# Design review: a nanobody against a Cyclobacterium DUF2442 protein

The target was a DUF2442 domain-containing protein from Cyclobacterium.

Target sequence: MSTLTDKKINRAKKVWFTEERLYVLLEDGREIGTPIEWFPKLRHASKEHLNNWRLIGGGIGIHWEGLDEDLSVNGLLK

Starting nanobody, numbered sequentially along the chain: QVQLVESGGGLVQAGGSLRLSCAVSGRTDSVLAVGWFRQAPGKEREFVAGIRRFVGTTYVADSAKGRFTISRDNAKNSVYLQMDSLKPEDTALYYCAAAFPFNVDTVGLPSAYDYWGQGTQVTVSS

Backbone model:
């Protein structure tokens, strides 16, 4: 069984948006596109709030300060 | 692959205090929030308090506001529920649970939590 320090830990580098999707670039080079409708707080947010994100836990999560919303990178990959 | 173990329950007189602990182990790198829930006989499981692991924001149900405090110790991978001014109606089996992804709108819903502990009994006598 892999440990928490195993290279299986997926980490985000950055995020961006289109009208309909959230995109996440992972440290291993993969890009994940997810419908923004899955996240009501993001769906209804201004562009200013959407752009005010930061990585948490070294990239295992993404936090939007003005929206009080967190997303798990591993949760997006399930 | 996340395990949660509650401890600290017991029998206490009304007005007393207890501190519950939730030890989180396994793949904790994906846990973004921990919540405390309780279930009394014949009732639905209800939200008591929650905390976001990295952000630190806490949430406390109205029935517990001003009496219960949730906190964390990330070095020990533990979350605590300090329960003061206990009342007989606080008698219940208390569970901790872990969530990902976290959605603030559903913080009070058991269905938003992926992993659950076995529970620890709190009994408050009058």
């Amino acid at each position: 069984m892999s440990t928490l320090t195993d290279k299986k830990i997926n980490r985000a580098k950055k995020v961006w948006f289109t009208e309909e999707r959230l995109y996440v670039l992972l440290e291993d080079g993969r890009e994940i596109g997810t419908p923004i409708e899955w996240f009501p707080k993001l769906r209804h947010a201004s562009k200013e709030h959407l752009n005010n994100w930061r990585l948490i836990g070294g990239g295992i999560g993404i936090h939007w300060e003005g929206l009080d919303e967190d997303l798990s990178v591993n949760g997006l990959l399930k | 692959q996340v395990q949660l173990v509650e401890s600290g329950g017991g029998l206490v007189q009304a007005g007393g205090s207890l501190r519950l602990s939730c030890a989180v182990s396994g793949r904790t790198d994906s846990v973004l929030a921990v919540g405390w829930f309780r279930q009394a006989p014949g009732k639905e499981r209800e939200f008591v308090a929650g905390i976001r692991r990295f952000v630190g924001t806490t949430y406390v149900a109205d029935s517990a506001k001003g009496r219960f405090t949730i906190s964390r110790d990330n070095a020990k991978n533990s979350v605590y529920l300090q329960m003061d001014s206990l009342k007989p109606e606080d008698t219940a089996l208390y569970y901790c649970a872990a969530a990902f992804p976290f959605n603030v709108d559903t913080v009070g819903l058991p269905s938003a939590y992926d992993y659950w502990g076995q529970g620890t009994q709190v009994t408050v006598s009058s």

Every structure and outcome described here came from computational prediction rather than measurement.

## 1. Phe100Ile and Pro101Val

The paired CDR3 swaps Phe100Ile and Pro101Val ranked better than the starting design and gave the new template. Phe100 had only grazed target Ser72 and Lys78, whereas Ile100 formed a backbone-to-backbone hydrogen bond with Ser72. Val101 met target Leu71, where proline had held no steady contact. Binder Ser30 also gained a hydrogen bond to Ser72, and binder Phe102 settled against target Asp68 and Asp70. Removing proline may have freed the loop to pair with the target strand, but neither swap was tested alone.

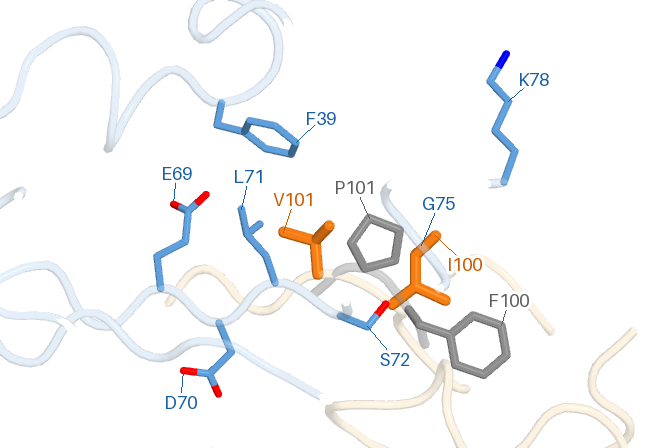
Phe100Ile and Pro101Val, with old side chains in gray, new ones in orange, and target residues including Leu71, Ser72 and Lys78 in blue. Here and below, any dashes link polar atoms that lie close in one sampled model; the discussion ignores those that don't recur across predictions.

## 2. Phe54Leu

Computed binding went down sharply with Phe54Leu in CDR2. The phenylalanine had rested on target Ile56, Gly57 and Ile60, and with leucine the nanobody could not be placed reliably. A broad, flat ring probably covered this hydrophobic patch better than a smaller, branched side chain. Phe54 stayed.

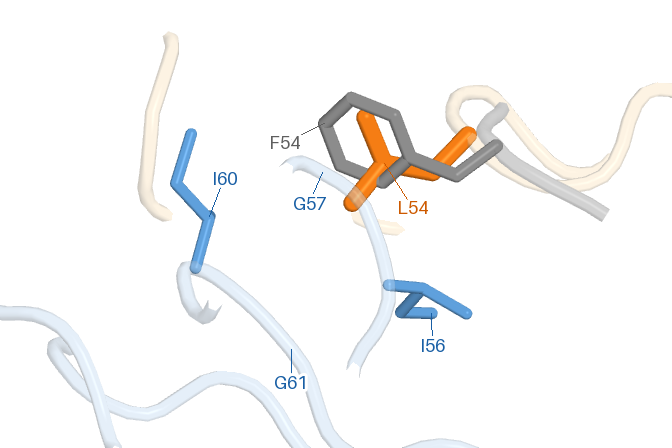
Phe54Leu beside target Ile56, Gly57 and Ile60.

## 3. Leu32Ile

Leu32Ile in CDR1 was predicted to stabilize the complex greatly, and it entered the template. Isoleucine kept leucine's contacts with target Asp70, Leu71 and Ser72 and also reached Ile56. Nearby, binder Arg27 gained a hydrogen bond to target Asn74, and binder Asp29 came to rest against the same residue. Since leucine and isoleucine are isomers, shape was the likely cause: branching closer to the backbone may have seated the whole loop better.

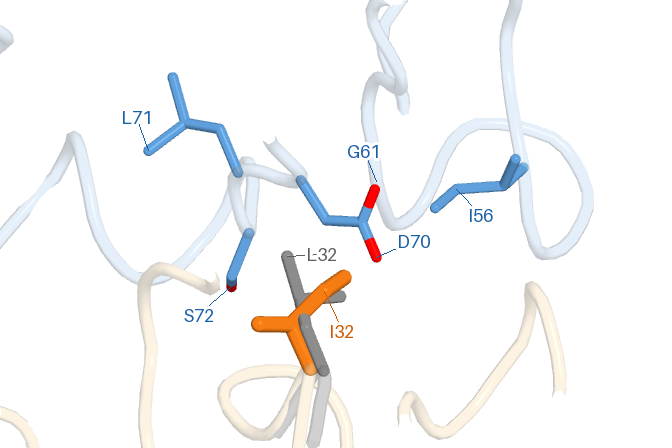
Leu32Ile among target Ile56, Asp70, Leu71 and Ser72.

## 4. Gly26Asn and Arg27Met

The CDR1 variant carrying Gly26Asn and Arg27Met ranked worse and was dropped. Position 26 had no lasting contact before or after, while methionine gave up Arg27's hydrogen bond to target Asn74 and found no new partner. Either that loss or the replacement of a flexible glycine could have been responsible.

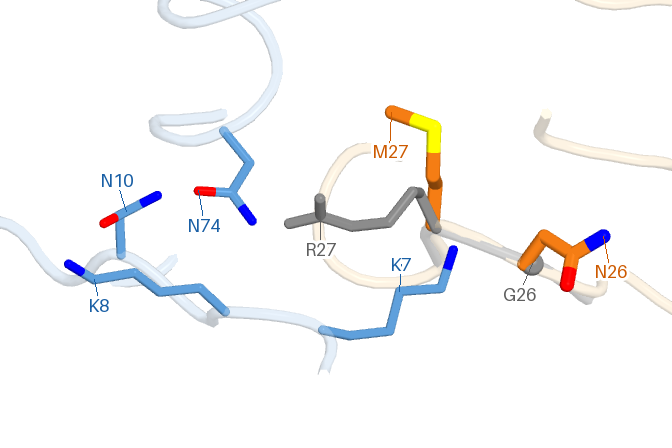
Gly26Asn and Arg27Met with target Lys7, Lys8, Asn10 and Asn74.

## 5. Asp29Gln

With Asp29Gln in CDR1, computed binding went up, and the variant became the template. Aspartate had touched only target Asn74; glutamine kept that contact, reached Ile9 and made a backbone-mediated hydrogen bond with Ser72. Binder Val101 also gained contact with target Phe39. The longer, neutral side chain apparently suited this site, even though binder Arg27 lost its bond to Asn74 and binder Ile32 lost touch with target Ile56.

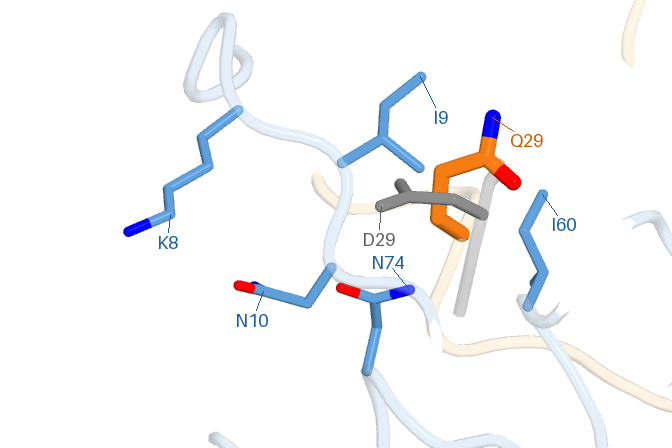
Asp29Gln near target Ile9 and Asn74.

## 6. Ile32Val and Arg52Asn

Together, Ile32Val in CDR1 and Arg52Asn in CDR2 were predicted to be strongly deleterious, and neither was kept. In the template, Ile32 lay against target residues 70 to 72, while Arg52 hydrogen-bonded to target His63 and formed salt bridges with Asp68 and Asp70. Both swaps shortened a contacting side chain, and one removed a charge. No dependable arrangement of the complex emerged, and this variant could not separate their effects.

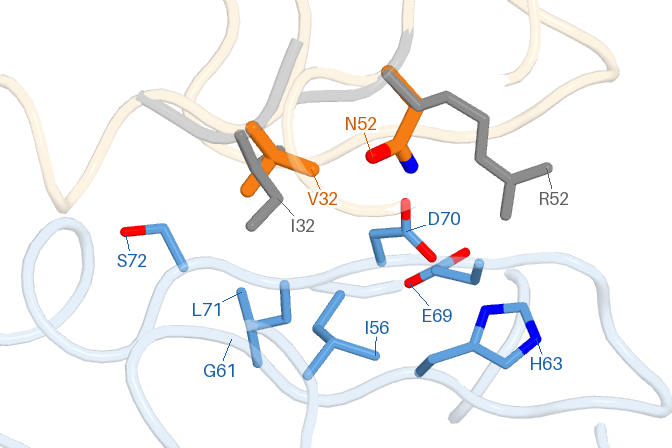
Ile32Val and Arg52Asn laid onto the template's pose, with target His63, Asp70, Leu71 and Ser72.

## 7. Ile32Leu and Ile100Phe

Restoring two starting residues through Ile32Leu and Ile100Phe ranked far worse, so both isoleucines stayed. Ile32 had covered the target strand around Leu71, and Ile100 had paired with the backbone of target Ser72 while touching Gly75. The variant's placement was uncertain. The result agreed with the earlier preference for isoleucine at position 32, but left the share of position 100 unknown.

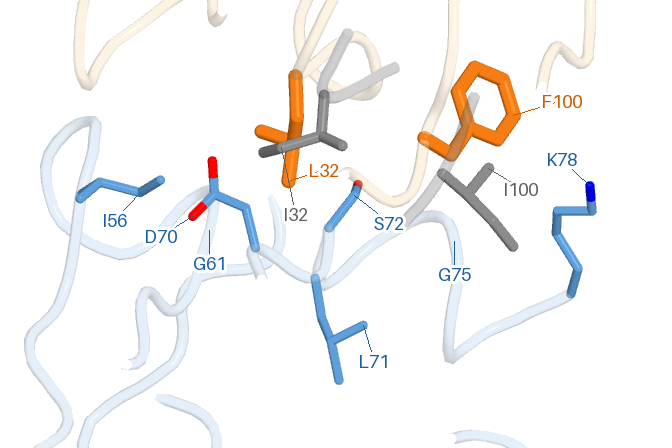
Ile32Leu and Ile100Phe with target Asp70, Leu71, Ser72 and Gly75.

## 8. Ile32Tyr

Ile32Tyr was predicted to destabilize the complex severely and was rejected. Isoleucine had fitted against target Asp70, Leu71 and Ser72, whereas tyrosine yielded no trustworthy binding geometry. A site that distinguished isoleucine from leucine probably had little room for a large ring with a polar tip.

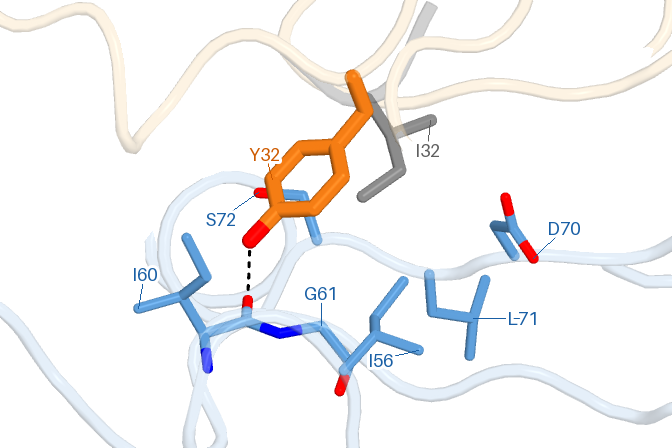
Ile32Tyr beside target Ile56, Ile60, Asp70, Leu71 and Ser72.

## 9. Asn103Trp

Asn103Trp in CDR3 sent computed binding far down, leaving the template unchanged. Asparagine had leaned on target Lys41 and hydrogen-bonded to Glu69 and the backbone of Leu67. The tryptophan variant could not be positioned with confidence. Its bulky ring presumably could not reproduce the bonds that a small amide made in this polar spot.

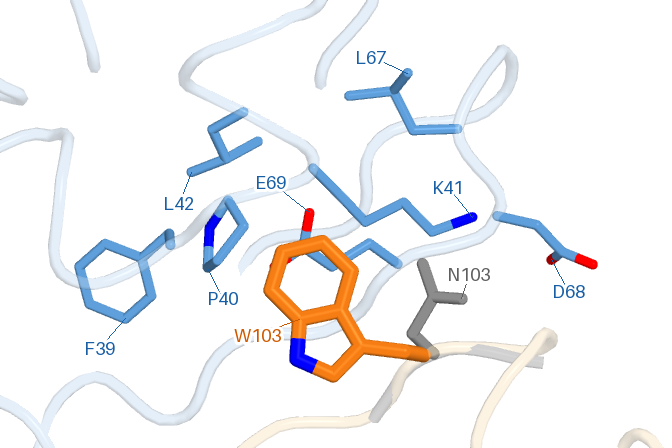
Asn103Trp near target Lys41, Leu67 and Glu69.

## 10. Arg27Phe

The CDR1 swap Arg27Phe ranked worse and was not carried forward. In this template Arg27 only brushed target Asp6 and Lys78, while phenylalanine lay against Asn74. The contacts therefore did not explain the decline, and an added contact was no guarantee of improvement.

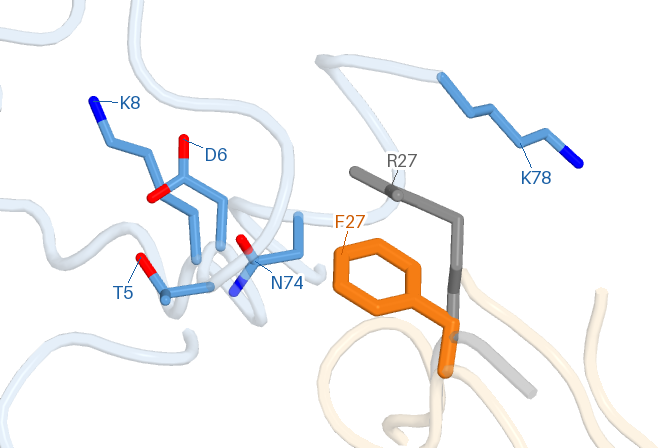
Arg27Phe with target Asp6, Asn74 and Lys78.

## 11. Gly26Lys and Arg27Pro

Combining Gly26Lys with Arg27Pro was predicted to be highly deleterious, and the pair was discarded. Neither new residue engaged the target steadily, although little direct contact had existed there to lose. Farther away, binder Val101 lost its contact with target Phe39. Removing glycine and adding proline both restrict the backbone, so a distorted CDR1 may have shifted how the nanobody sat.

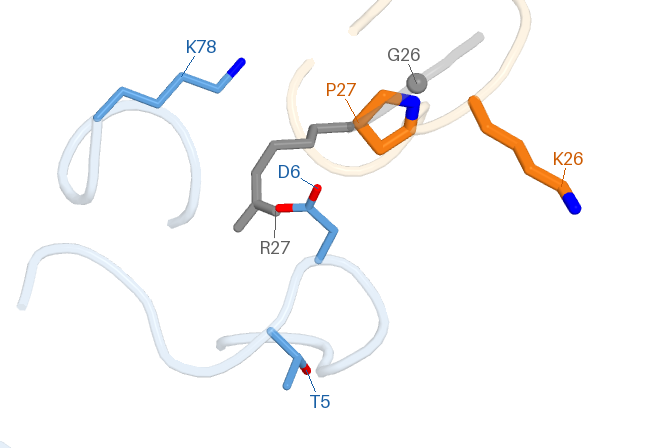
Gly26Lys and Arg27Pro with target Thr5, Asp6 and Lys78.

## 12. Ser30Asn

Ser30Asn in CDR1 was predicted to be neutral, and serine was retained. Asparagine preserved the backbone-mediated hydrogen bond with target Ser72 and added a contact with Gly75. A bond involving the main chain can survive a change of side chain, which may explain the tolerance.

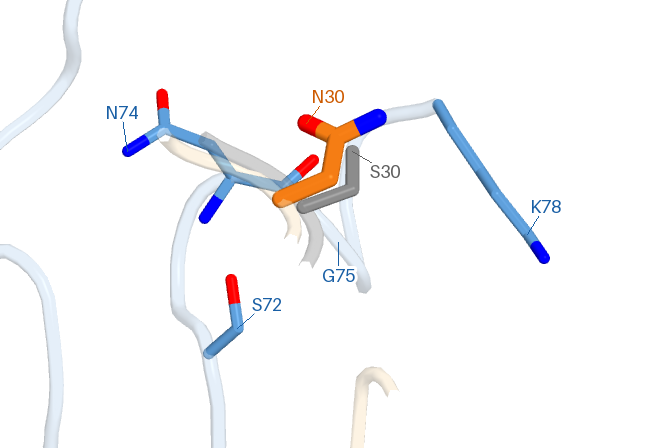
Ser30Asn beside target Ser72, Asn74 and Gly75.

## 13. Arg52Asn

On its own, Arg52Asn ranked far worse, so arginine stayed. It had linked target His63, Asp68 and Asp70, and without it the complex had no well-defined arrangement. Short, neutral asparagine probably lacked both the reach and the charge for this acidic patch. This swap was enough to account for a decline like that of variant 6, leaving the effect of Ile32Val unresolved.

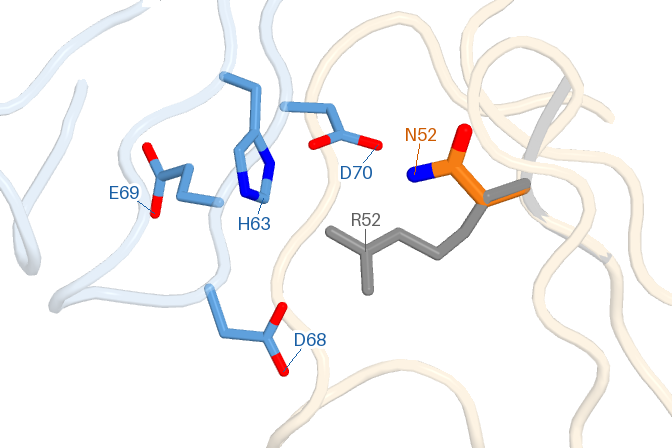
Arg52Asn laid onto the template's pose, with target His63, Asp68 and Asp70.

## 14. Ile100Glu

Computed binding went down with Ile100Glu in CDR3, and the swap was set aside. Glutamate kept the backbone pairing with target Ser72 and the contact with Gly75, and it added a salt bridge to Lys78. Binder Val101 and Phe102 gained contacts with target Leu71 and Asp68, respectively, but binder Gln29 lost its bond to Ser72. The new salt bridge may not have repaid that loss and the cost of drawing a charged group partly out of water.

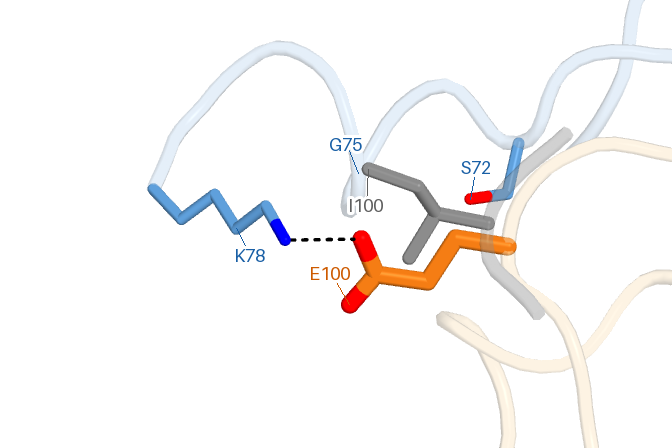
Ile100Glu near target Ser72, Gly75 and Lys78.

## 15. Ser30Thr

The Ser30Thr variant ranked about level with the template and did not replace it. Threonine maintained the hydrogen bond with target Ser72 and also touched Asn74 and Gly75. As with asparagine, extra contact from this position brought no predicted benefit.

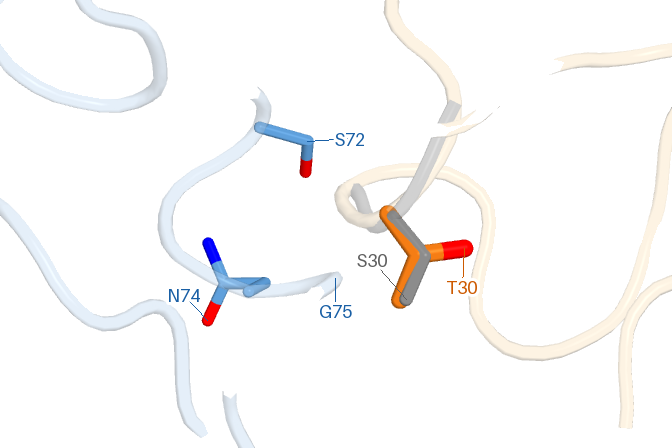
Ser30Thr beside target Ser72, Asn74 and Gly75.

## 16. Gly26Ala and Ile32Tyr

Gly26Ala with Ile32Tyr was predicted to destabilize the complex greatly, and the template stood. Gly26 had made no steady contact, whereas Ile32 had sat against target Asp70, Leu71 and Ser72. As with Ile32Tyr alone, the nanobody found no reliable placement. Tyrosine was thus a sufficient explanation, and alanine did not rescue it.

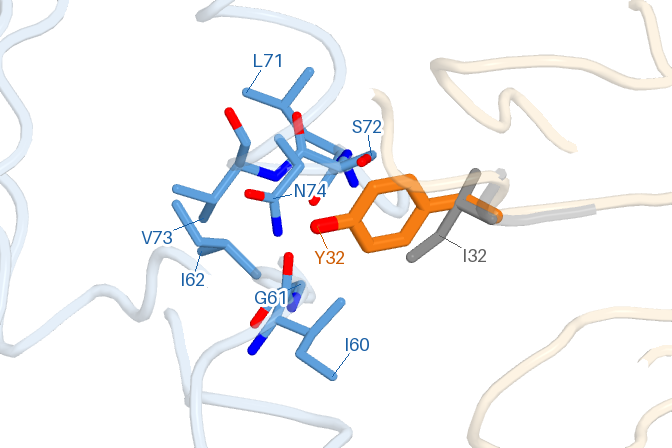
Ile32Tyr laid onto the template's pose, with target Ile60, Leu71 and Ser72.

## 17. Ile100Leu and Phe102Asn

The CDR3 pair Ile100Leu and Phe102Asn ranked far worse and was dropped. Their backbone bonds to target Ser72 and Asp70 survived, but position 100 no longer pressed against Gly75, nor position 102 against Asp70. Binder Gln29 and Arg52 lost their hydrogen bonds to target Ser72 and His63, and binder Val101 left target Glu69. New contacts from binder Arg52 and Val104 to target Asp70 and Asp68 did not compensate. Backbone pairing apparently needed side-chain support, though neither swap was isolated.

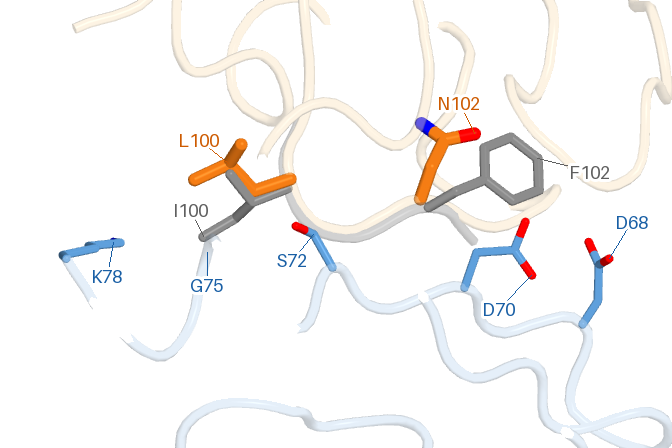
Ile100Leu and Phe102Asn with target Asp68, Asp70, Ser72 and Gly75.

## 18. Phe102Arg

Phe102Arg in CDR3 brought computed binding down steeply and was rejected. Phenylalanine had both paired with the backbone of target Asp70 and lain against that residue, while arginine left the binding geometry unresolved. Despite the acidic neighbours, a positive charge was no substitute, perhaps because the ring's shape mattered and binder Arg52 already engaged those aspartates.

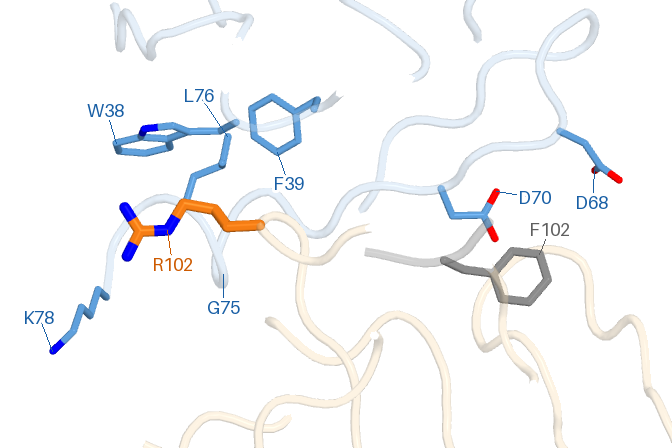
Phe102Arg laid onto the template's pose, with target Trp38, Phe39, Asp68 and Asp70.

## The resulting design and what the target wants

The best design was variant 5, which carried Asp29Gln, Leu32Ile, Phe100Ile and Pro101Val. It ranked far better than the start, and its interface was predicted with moderate confidence.

Final sequence: QVQLVESGGGLVQAGGSLRLSCAVSGRTQSVIAVGWFRQAPGKEREFVAGIRRFVGTTYVADSAKGRFTISRDNAKNSVYLQMDSLKPEDTALYYCAAAIVFNVDTVGLPSAYDYWGQGTQVTVSS

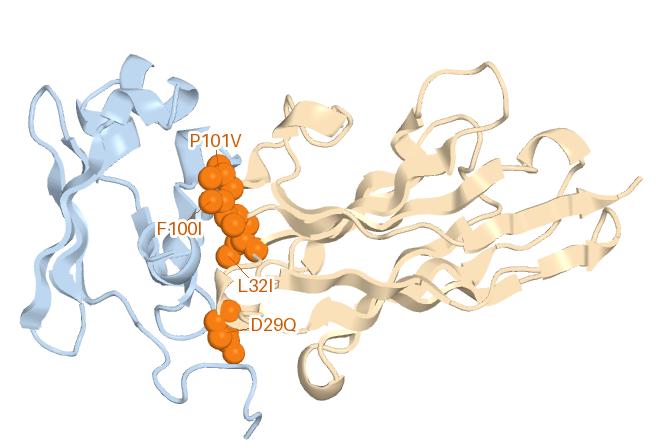
The final complex, with the target in pale blue, the binder in pale orange and the side chains that differ from the start as orange spheres.

The predictions favored a binder built around the target strand from Asp68 to Ser72. CDR3 paired with its backbone through positions 100 and 102, and did best with isoleucine, valine and phenylalanine at 100 to 102. In CDR1, the preferred residues were isoleucine at 32, lying against the same strand, and glutamine at 29, reaching target Ile9 and Asn74.

Around that core, the predictions favored a long, positive arginine at binder position 52 for target His63, Asp68 and Asp70, and an aromatic ring at 54 for target Ile56 and Ile60. A small hydrogen-bonding amide suited position 103. Binder Val55 and Val104 also made contact, and binder Asp105 formed a salt bridge with target Lys41, but these positions were never varied. Position 30 accepted serine, asparagine or threonine about equally.

The changes to avoid, by the same predictions, were bulky rings at binder positions 32 and 103, loss of the arginine at 52, and loss of the rings at 54 and 102. Glutamate at 100 ranked worse despite its salt bridge, as did every variant that replaced Arg27, although that residue hardly met the target in the final design.